# Replacements in a Minibinder Against Laccase Domain Protein YfiH

The target was the laccase domain protein YfiH from Comamonadaceae, and the sequence shown may be one domain of it.

Target sequence: MLTQQAHADTEIIAWLSPCIGPQAFEVGADVRSAFVTHDAAAAQMFEARGSGKWLANLAGLARQRLAALGISQIHGNDGSQHWCTVAQRSRYFSYRRDGLSGRFAVSIWRGA

Starting binder, the first baseline: QYINIRADFFRADGDDDDPIFTQTQRIPVSSSSRPSLTVYPDDDGDDDGDATVYAFIMRREGDTWTVSVISFSAQ

Predicted structure:
Amino acid sequence: MLTQQAHADTEIIAWLSPCIGPQAFEVGADVRSAFVTHDAAAAQMFEARGSGKWLANLAGLARQRLAALGISQIHGNDGSQHWCTVAQRSRYFSYRRDGLSGRFAVSIWRGA
Amino acid sequence: QYINIRADFFRADGDDDDPIFTQTQRIPVSSSSRPSLTVYPDDDGDDDGDATVYAFIMRREGDTWTVSVISFSAQ
Repeated sequence: MLTQQAHADTEIIAWLSPCIGPQAFEVGADVRSAFVTHDAAAAQMFEARGSGKWLANLAGLARQRLAALGISQIHGNDGSQHWCTVAQRSRYFSYRRDGLSGRFAVSIWRGA
Repeated sequence: QYINIRADFFRADGDDDDPIFTQTQRIPVSSSSRPSLTVYPDDDGDDDGDATVYAFIMRREGDTWTVSVISFSAQ
């Protein structure tokens, strides 16, 4: 029988910004090894590309780190192409694609 | 009640205040507060500028919301 919990007096919500996505973020084996040595579960966030190169899911790695901190409500960047700064040329700047960095600002408020 | 998030994206080389893209999200919450935070990530132009993801962490304790930011990089 599940005990009815009292309402938690706490809420934790995370929102992840856009970043380079897993179909574009090529890294070397040394980067992958560092993550996997730290946490074996990180291996699932890398896909072999051949020749010692890997495609990394940075948003996925971030979600793993947040989950380890006990944060389960994670919104925003889910690693899909919609959130990829490289793939979404009309929405985001990407230094890797364009040679120029962009800026962004995030405003957070309560409302209906 | 909602936490509202608005992310405005700007040209690196522009002086104007008009974003090229604005992304919004509304997240339902059980309590109210009015945090406001503006973040300008580092844009020094190195190879790994967009190889950083920012996590905006909104924590409520009782009737108080706080916002913090952490970054993750795979460089």

The structures and binding outcomes below were all computed by a model judging the interface, and none was measured in a laboratory.

## S30R + Y54V

Ser30 sat in a binder loop, where its backbone and its side chain both hydrogen-bonded to target Glu11. Tyr54, on the binder's fourth strand, paired with target Ser17 through its backbone and laid its ring against target Phe104. In comparison to the baseline, the binder carrying S30R + Y54V showed no predicted change in affinity for the target, so neither replacement was kept. Arg30 held the backbone bond to Glu11 and rested against that residue, while Val54 kept every contact Tyr54 had made. Valine is smaller than tyrosine but still nonpolar, which may be why it could cover Phe104 adequately.

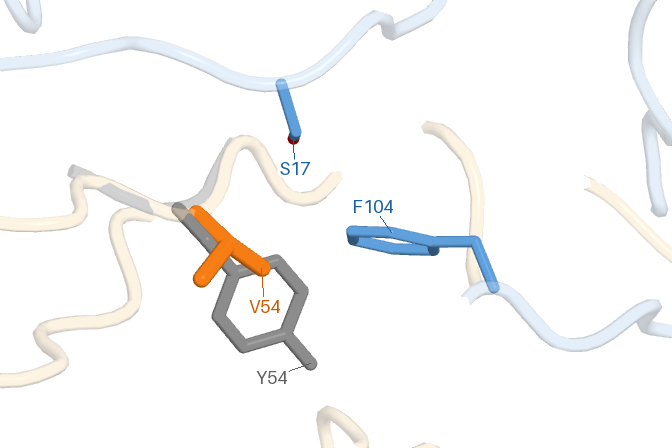
Close-up of Y54V with target residues Ser17 and Phe104; the old side chain is gray, the new one orange and the target blue. These views use one predicted model apiece and draw its polar contacts as dashes; the description keeps to bonds found in a majority of the models.

## F10L + A12G + E61A

Phe10, on the first strand, paired backbone to backbone with target Arg103 and also packed against it. Ala12, in the loop that follows, lightly touched target Phe93, Ser101 and Gly102. Glu61, at the end of the fourth strand, grazed target Asp9 and Thr10. What was modeled in this case was F10L + A12G + E61A, and it appeared to leave binding to the target unaffected; the baseline stood. Leu10 kept the backbone pairing but lost the packing on Arg103. Gly12 no longer reached Phe93, and Ala61 touched the same residues as before. The surviving backbone pairing probably cushioned the loss of side chain at position 10.

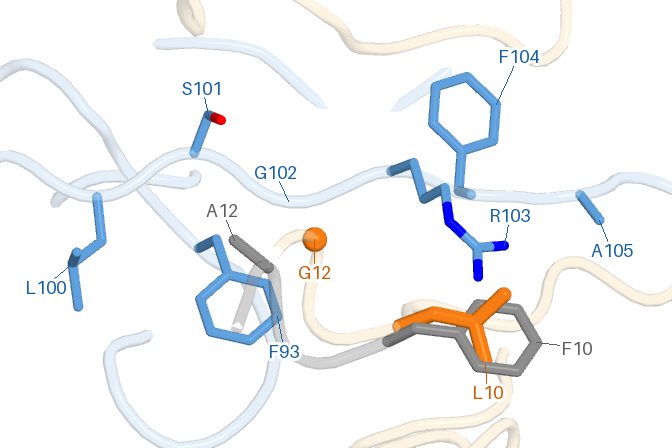
Close-up of F10L and A12G with target residues Phe93, Leu100, Ser101, Gly102, Arg103, Phe104 and Ala105.

## P35W + Y40F + I57T

Pro35, in a binder loop, made slight contact with target Ile108 and Trp109. Tyr40, on the third strand, did the same with target Phe104 and Ala105. Ile57, on the fourth strand, packed against target Ile71. The P35W + Y40F + I57T variant looked, by prediction, like neither a better nor a worse binder than the baseline, and it was set aside. Trp35 packed against Ile108, Trp109 and Arg110 and gained a backbone pairing with Arg110, and Phe40 packed on Ala105. Thr57, however, kept only light contacts, and binder Phe56 came away from target Phe104. The new aromatic surface at position 35 may have been offset by the more polar, less well-packed threonine.

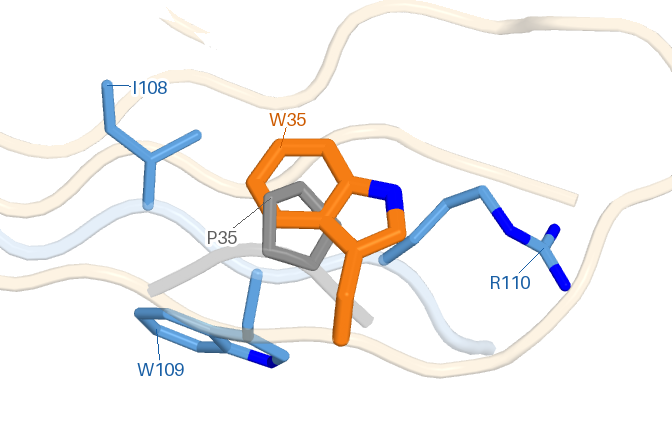
Close-up of P35W with target residues Ile108, Trp109 and Arg110.

## T38F + G49A + M58F

Thr38, on the third strand, brushed target Val106 and Ser107, and Gly49, in a loop, had no lasting contact with the target. Met58, on the fourth strand, paired with target Ile13 through its backbone and packed against Ile13, Ala14 and Ile108. When T38F + G49A + M58F was applied, contact with the target was expected to persist unchanged, and the baseline remained in place. Phe38 touched no more than Thr38 had, and Ala49 still met nothing. Phe58 kept its backbone pairing but packed only on Ile108. Because phenylalanine is also nonpolar, it may have been a tolerable stand-in for methionine here.

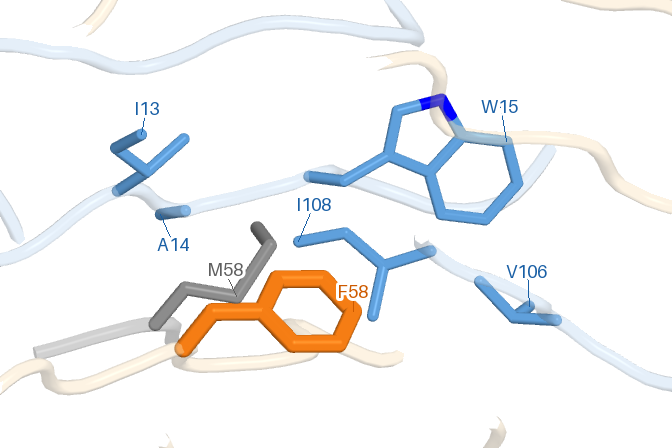
Close-up of M58F with target residues Ile13, Ala14, Trp15, Val106 and Ile108.

## A12P + D42G

Ala12 was changed again, this time to proline; the alanine had only light contact with target Phe93, Ser101 and Gly102. Asp42, on the third strand, had no steady contact at all. When A12P + D42G was modeled, the complex with the target was predicted to be stabilized, and both replacements were carried forward in a new baseline. Pro12 packed against Phe93, Leu100, Ser101 and Gly102, while Gly42 lightly touched target Phe104. Proline offers more nonpolar surface than alanine, which may have helped at this loop. The two replacements were never separated, so the gain belongs to the pair.

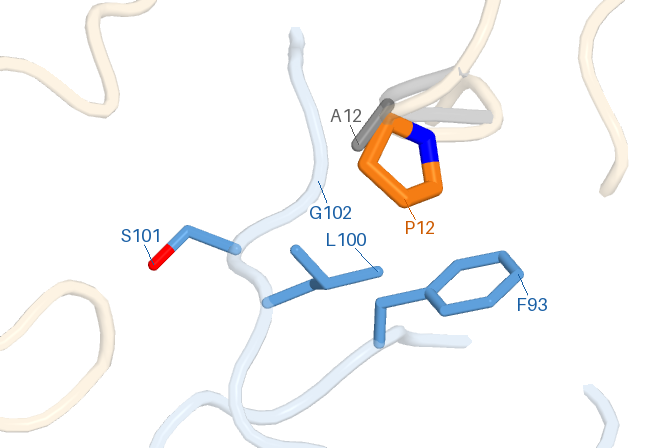
Close-up of A12P with target residues Phe93, Leu100, Ser101 and Gly102.

## Q25M + P41D + G42P

Gln25, on the second strand, hydrogen-bonded to target Trp15. Pro41 and the newly introduced Gly42, neighbors on the third strand, each grazed target Phe104. In comparison to the baseline, the binder carrying Q25M + P41D + G42P showed no predicted change in affinity for the target, and Gln25, Pro41 and Gly42 stayed. Met25 gave up the hydrogen bond but packed on target His75. Asp41 lightly touched Phe104 and Ala105, and Pro42 packed on Phe104. The added nonpolar packing may have balanced the lost hydrogen bond.

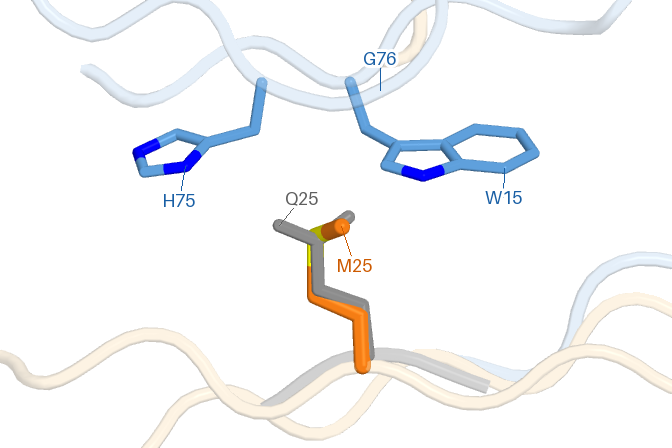
Close-up of Q25M with target residues Trp15, His75 and Gly76.

## I27Y + L37F + F56M

Ile27, on the second strand, packed on target Ile13 and His75. Leu37, on the third, lightly touched target Ser107 and Ile108. Phe56, on the fourth, paired with target Trp15 through its backbone and spread its ring over Trp15, Phe104, Val106 and Ile108. What was modeled in this case was I27Y + L37F + F56M, and it appeared to leave binding to the target unaffected, so the baseline was retained. Tyr27 packed on Trp15 and His75, and Phe37 gained a backbone pairing with Ile108. Met56 kept its own pairing but packed only on Trp15. Gains elsewhere, such as binder Phe10 settling on target Ala105, may have compensated for the smaller footprint at position 56.

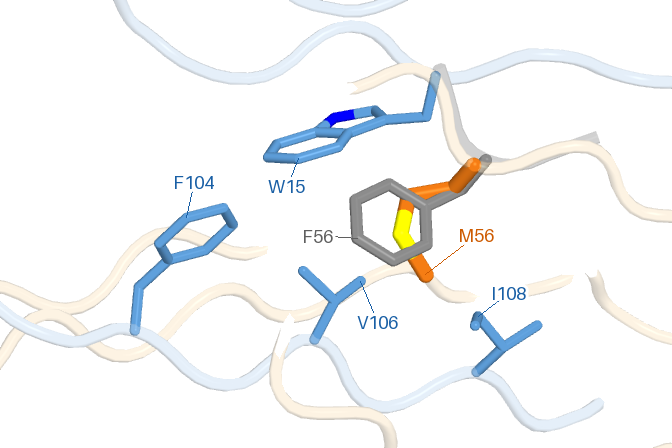
Close-up of F56M with target residues Trp15, Phe104, Val106 and Ile108.

## D8N + R26Y

Asp8, on the first strand, paired backbone to backbone with target Ala105. Arg26, on the second, used its side chain to hydrogen-bond to the backbone of target Ala112. The D8N + R26Y variant looked, by prediction, like neither a better nor a worse binder than the baseline, which did not change. Asn8 preserved the pairing with Ala105, whereas Tyr26 had no steady contact and the bond to Ala112 disappeared. Since the contact at position 8 runs through the backbone, swapping a charged side chain for a neutral one there probably mattered little.

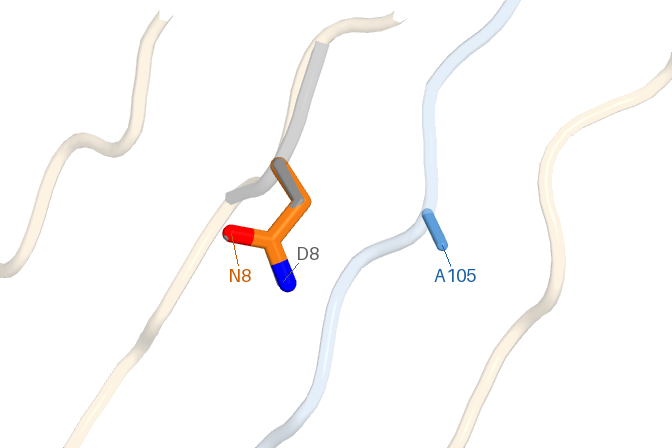
Close-up of D8N with target residue Ala105.

## R6N + P12W + F56M

Arg6, on the first strand, paired with target Ser107 through its backbone and packed on target Trp109. Pro12 packed on target Phe93, Leu100, Ser101 and Gly102. Phe56 again held its pairing with target Trp15 and its packing on Trp15, Phe104, Val106 and Ile108. When R6N + P12W + F56M was applied, contact with the target was expected to weaken, and the baseline kept its original residues. Asn6 retained both of its contacts, and Met56 still reached Trp15 and Val106. Trp12 packed only on Ser101. Tryptophan is much bulkier than proline and may have fitted this loop poorly, although the trio was not taken apart.

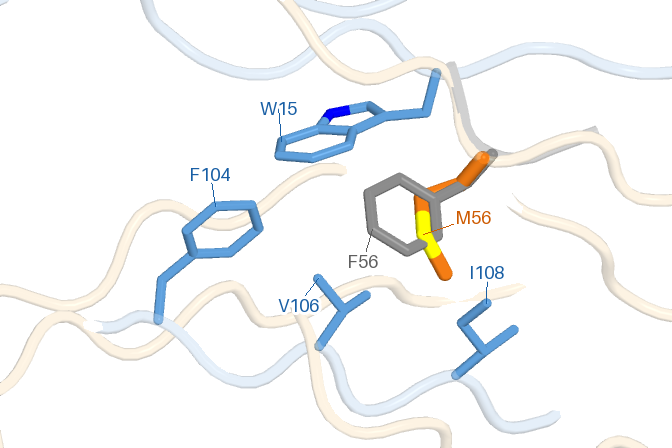
Close-up of F56M with target residues Trp15, Phe104, Val106 and Ile108.

## Q1W + F9M + F21Q

Gln1, at the start of the chain, lightly touched target Gly111 and Ala112. Phe9, on the first strand, packed against target Pro18, Tyr92 and Phe104, and Phe21, on the second, against target Arg91 and Tyr92. When Q1W + F9M + F21Q was modeled, the complex with the target was predicted to be destabilized, and none of the three was adopted. Trp1 did pack on Arg110, Gly111 and Ala112. Met9, though, kept only Phe104, and Gln21 only Tyr92. The loss of two aromatic rings beside Tyr92 is a plausible cause, but their effects cannot be separated.

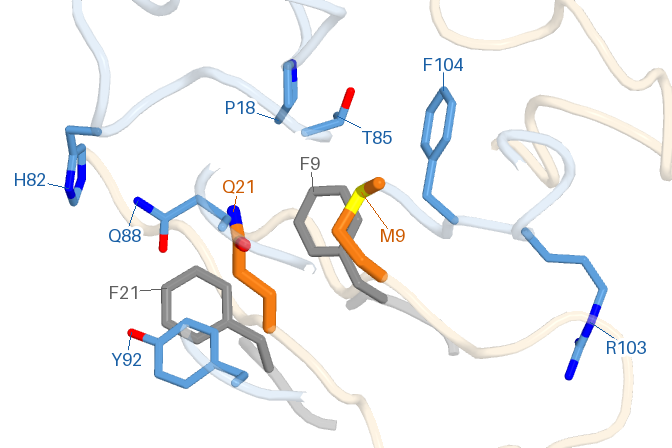
Close-up of F9M and F21Q with target residues Pro18, His82, Thr85, Gln88, Tyr92, Arg103 and Phe104.

## G42S + M58F

Gly42 lightly touched target Phe104. Met58 had its backbone pairing with target Ile13 and packed on Ile13, Ala14 and Ile108. In comparison to the baseline, the binder carrying G42S + M58F showed a predicted loss of affinity for the target, so glycine and methionine stayed. Ser42 had no steady contact, and Phe58 again packed on Ile108 alone. M58F had appeared earlier in a design predicted to bind no differently, with the same contacts at position 58, so the contacts do not settle what tipped the balance here.

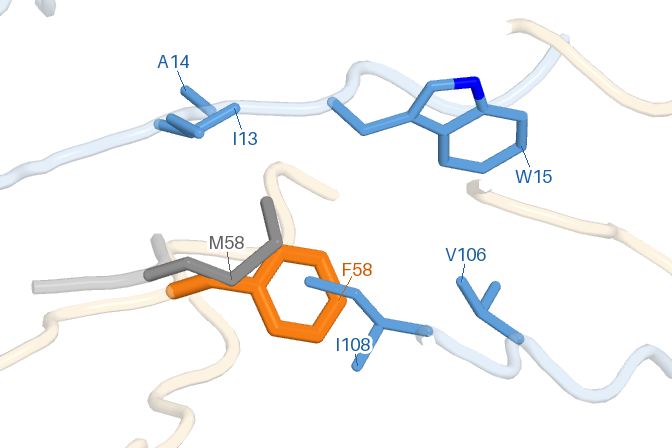
Close-up of M58F with target residues Ile13, Ala14, Trp15, Val106 and Ile108.

## A7L + A74Q

Ala7, on the first strand, made faint contact with target Trp15, Ala105 and Val106. Ala74, near the end of the fifth strand, packed on target Phe25 and Phe35. What was modeled in this case was A7L + A74Q, and it appeared to impair binding to the target; both alanines remained in the baseline. Leu7 packed on Trp15, Pro18 and Phe104, but binder Phe9 lost its own hold on Pro18. Gln74 kept Phe25 and lost Phe35. The larger leucine may have crowded Phe9, though the polar glutamine was changed at the same time and could share the blame.

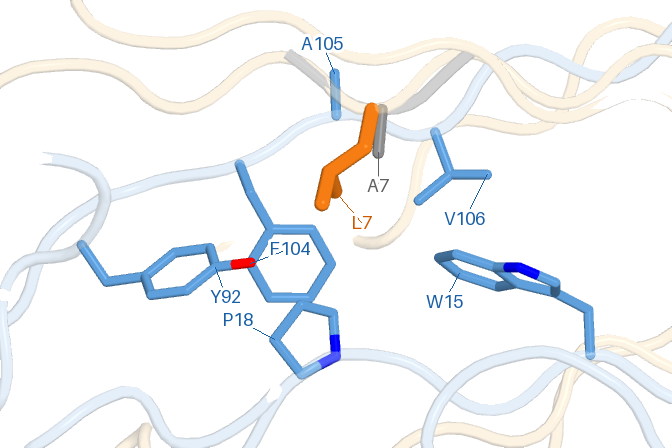
Close-up of A7L with target residues Trp15, Pro18, Tyr92, Phe104, Ala105 and Val106.

## I5E + F10V + S36Q

Ile5, on the first strand, packed on target Trp15. Phe10 paired with target Arg103 through its backbone and packed on Arg103 and Phe104. Ser36, on the third strand, lightly touched target Ile108 and Trp109. The I5E + F10V + S36Q variant looked, by prediction, like a worse binder than the baseline, and it was dropped. Glu5 still lay against Trp15, Val10 kept only the backbone pairing, and Gln36 packed on target Ser107. A negative charge suits the nonpolar face of a tryptophan less well than isoleucine does, which may have contributed.

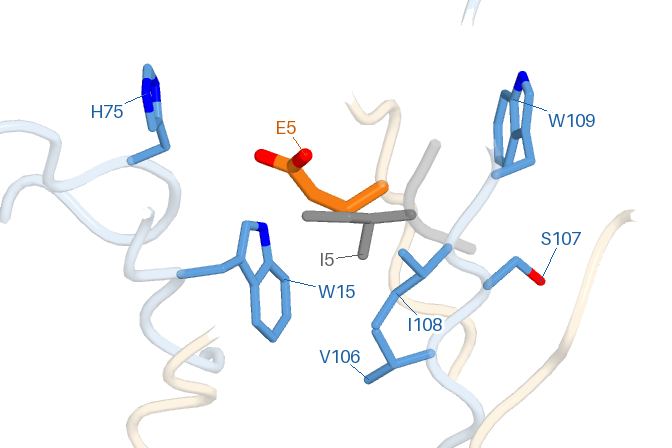
Close-up of I5E with target residues Trp15, His75, Val106, Ser107, Ile108 and Trp109.

## I57V + M58Y + R60L

These neighbors all sat on the fourth strand. Ile57 packed on target Ile71, and Met58 paired with target Ile13 and packed on Ile13, Ala14 and Ile108. Arg60 paired with target Glu11 through its backbone, packed on it and formed a salt bridge with it. When I57V + M58Y + R60L was applied, contact with the target was expected to weaken, and the baseline was left alone. Val57 still packed on Ile71, Tyr58 packed only on Ile108, and Leu60 kept just the backbone pairing. Leucine has no charge to offer Glu11, so the lost salt bridge is a likely contributor.

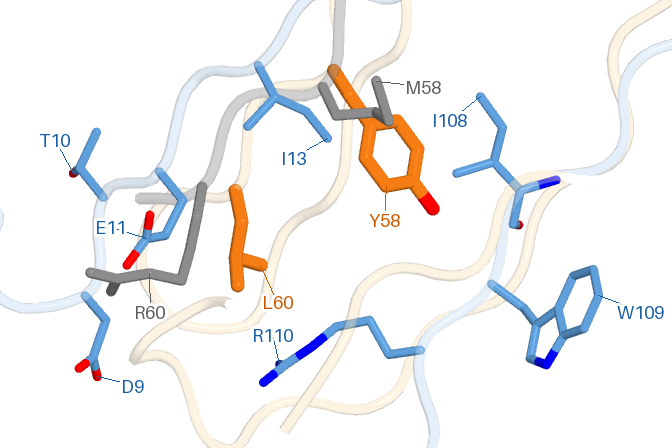
Close-up of M58Y and R60L with target residues Asp9, Thr10, Glu11, Ile13, Ile108, Trp109 and Arg110.

## F9L + S36M + R60K

Phe9 packed on target Pro18, Tyr92 and Phe104, Ser36 lightly touched Ile108 and Trp109, and Arg60 held its backbone pairing, packing and salt bridge with Glu11. When F9L + S36M + R60K was modeled, the complex with the target was predicted to be destabilized, and the older residues were kept. Leu9 packed on target Gly102 instead of its former partners. Met36 gained a backbone pairing with target Arg110. Lys60, despite its positive charge, kept only the backbone pairing with Glu11. Leucine's lack of an aromatic ring may explain part of the loss, but the lost salt bridge could matter as well.

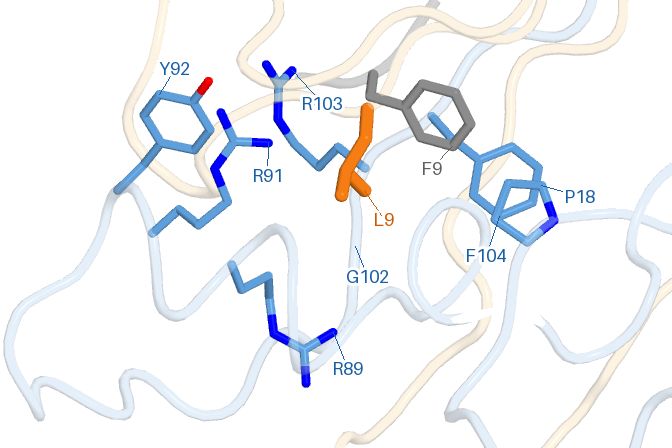
Close-up of F9L with target residues Pro18, Arg89, Arg91, Tyr92, Gly102, Arg103 and Phe104.

## F9H + S30H + V39S

Phe9 had the same partners, target Pro18, Tyr92 and Phe104. Ser30 hydrogen-bonded to target Glu11 through its side chain, and Val39, on the third strand, lightly touched target Val106. In comparison to the baseline, the binder carrying F9H + S30H + V39S showed no predicted change in affinity for the target, and the baseline was not updated. His9 packed on all the residues Phe9 had touched. His30 bonded to Glu11 through its backbone, and Ser39 brushed Val106 and Ser107. Histidine is aromatic too, which may be why it could replace phenylalanine at position 9.

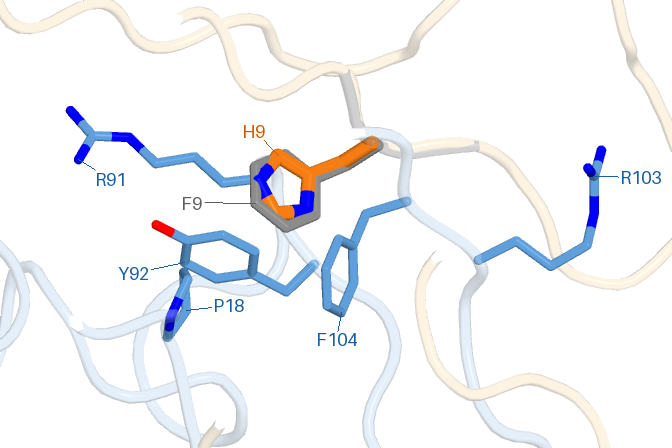
Close-up of F9H with target residues Pro18, Arg91, Tyr92, Arg103 and Phe104.

## T38F + P41Y + Y54E

Thr38 lightly touched target Val106, Ser107 and Ile108, and Pro41 grazed target Phe104. Tyr54 paired with target Ser17 through its backbone and packed on Phe104. What was modeled in this case was T38F + P41Y + Y54E, and it appeared to enhance binding to the target; all three joined A12P + D42G in the baseline. Phe38 packed on Ile108 and paired with it through the backbone, and Tyr41 packed on Ala105. Glu54 kept its backbone bonds to Ser17 but left Phe104, which binder Tyr40 now covered. The added aromatic surface on the third strand probably helped, but no design isolated any of the three.

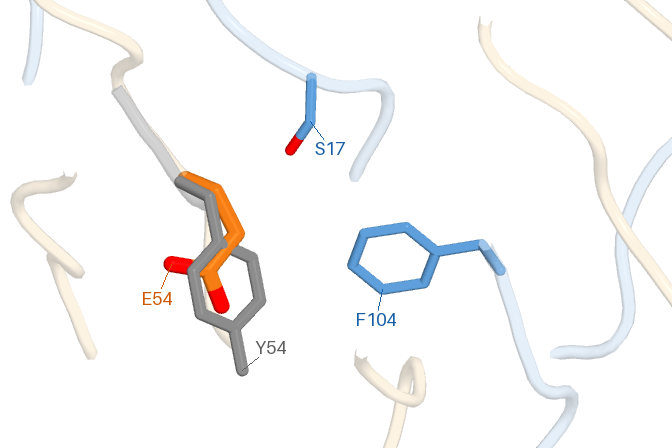
Close-up of Y54E with target residues Ser17 and Phe104.

## D8G + D43E

Asp8 paired with target Ala105 through its backbone, and Asp43, at the end of the third strand, packed on target Arg103. The D8G + D43E variant looked, by prediction, like neither a better nor a worse binder than the baseline, so both aspartates stayed. Gly8 kept the pairing with Ala105. Glu43 made lighter contact with Gly102, Arg103 and Phe104. Glutamate carries the same negative charge as aspartate, which may have kept it acceptable near Arg103.

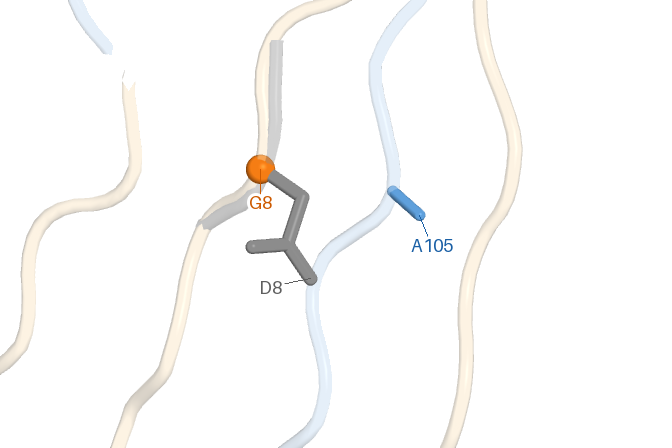
Close-up of D8G with target residue Ala105.

## P35S + S36P + M58P

Pro35 lightly touched target Arg110, and Ser36 lightly touched Ile108, Trp109 and Arg110. Met58 paired with target Ile13 and packed on Ile13, Ala14, Trp15 and Ile108. When P35S + S36P + M58P was applied, contact with the target was expected to weaken, and the baseline was not altered. Ser35 packed on Arg110, Pro36 grazed only Ile108, and Pro58 kept its backbone pairing but packed on Ile13 alone. Proline is smaller than methionine and probably covered less of this nonpolar patch.

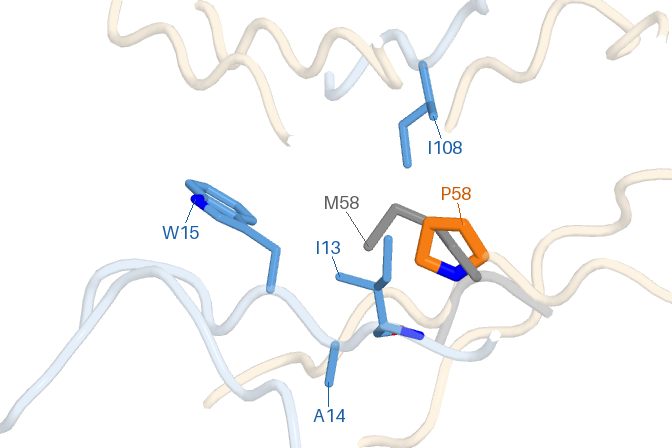
Close-up of M58P with target residues Ile13, Ala14, Trp15 and Ile108.

## The Best Design: A12P + T38F + P41Y + D42G + Y54E

The best design overall combined these five replacements, and it was predicted to bind far better than the starting binder.

Final binder: QYINIRADFFRPDGDDDDPIFTQTQRIPVSSSSRPSLFVYYGDDGDDDGDATVEAFIMRREGDTWTVSVISFSAQ

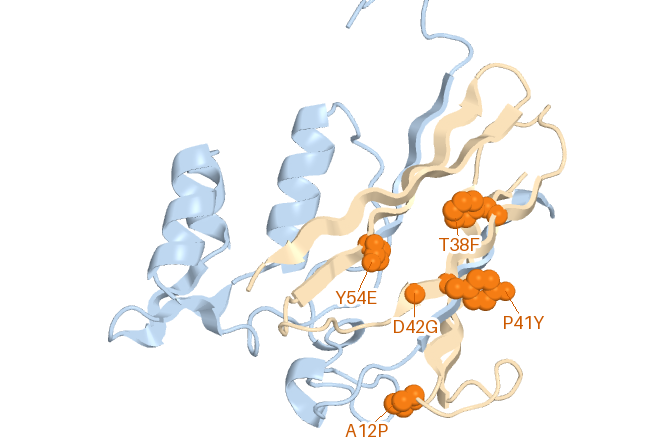
The whole final complex, with the target in pale blue, the binder in pale orange and the side chains that differ from the start as orange spheres.

## What This Target Wants From a Binder

The predictions favor a binder whose strands pair with the target through their backbones and whose side chains cover its nonpolar and aromatic surface. At position 12, facing target Phe93, Leu100, Ser101 and Gly102, they favor a compact, nonpolar proline. Glycine made no difference in place of the original alanine, and tryptophan in place of proline appeared only in a weaker design.

At position 9, an aromatic side chain suits target Pro18, Tyr92 and Phe104: histidine was tolerated, while methionine and leucine appeared in weaker combinations. On the third strand, Phe38 and Tyr41 came with a predicted gain, but only together with Glu54. T38F had changed nothing in an earlier combination, where it made little contact.

Position 58 calls for a flexible, nonpolar side chain such as methionine against target Ile13, Ala14, Trp15 and Ile108. Phenylalanine gave mixed results, and tyrosine and proline appeared only in weaker designs. Arginine looks worth keeping at position 60 for its salt bridge with target Glu11, since leucine and lysine both lost it in weaker designs, though always alongside other replacements.

Position 8 is forgiving, because its contact runs through the backbone. More cautiously, the predictions advise against a negative charge at position 5 beside target Trp15, a larger side chain at position 7, and a polar one at position 74 near target Phe25 and Phe35. Each of those was tried once, and never alone.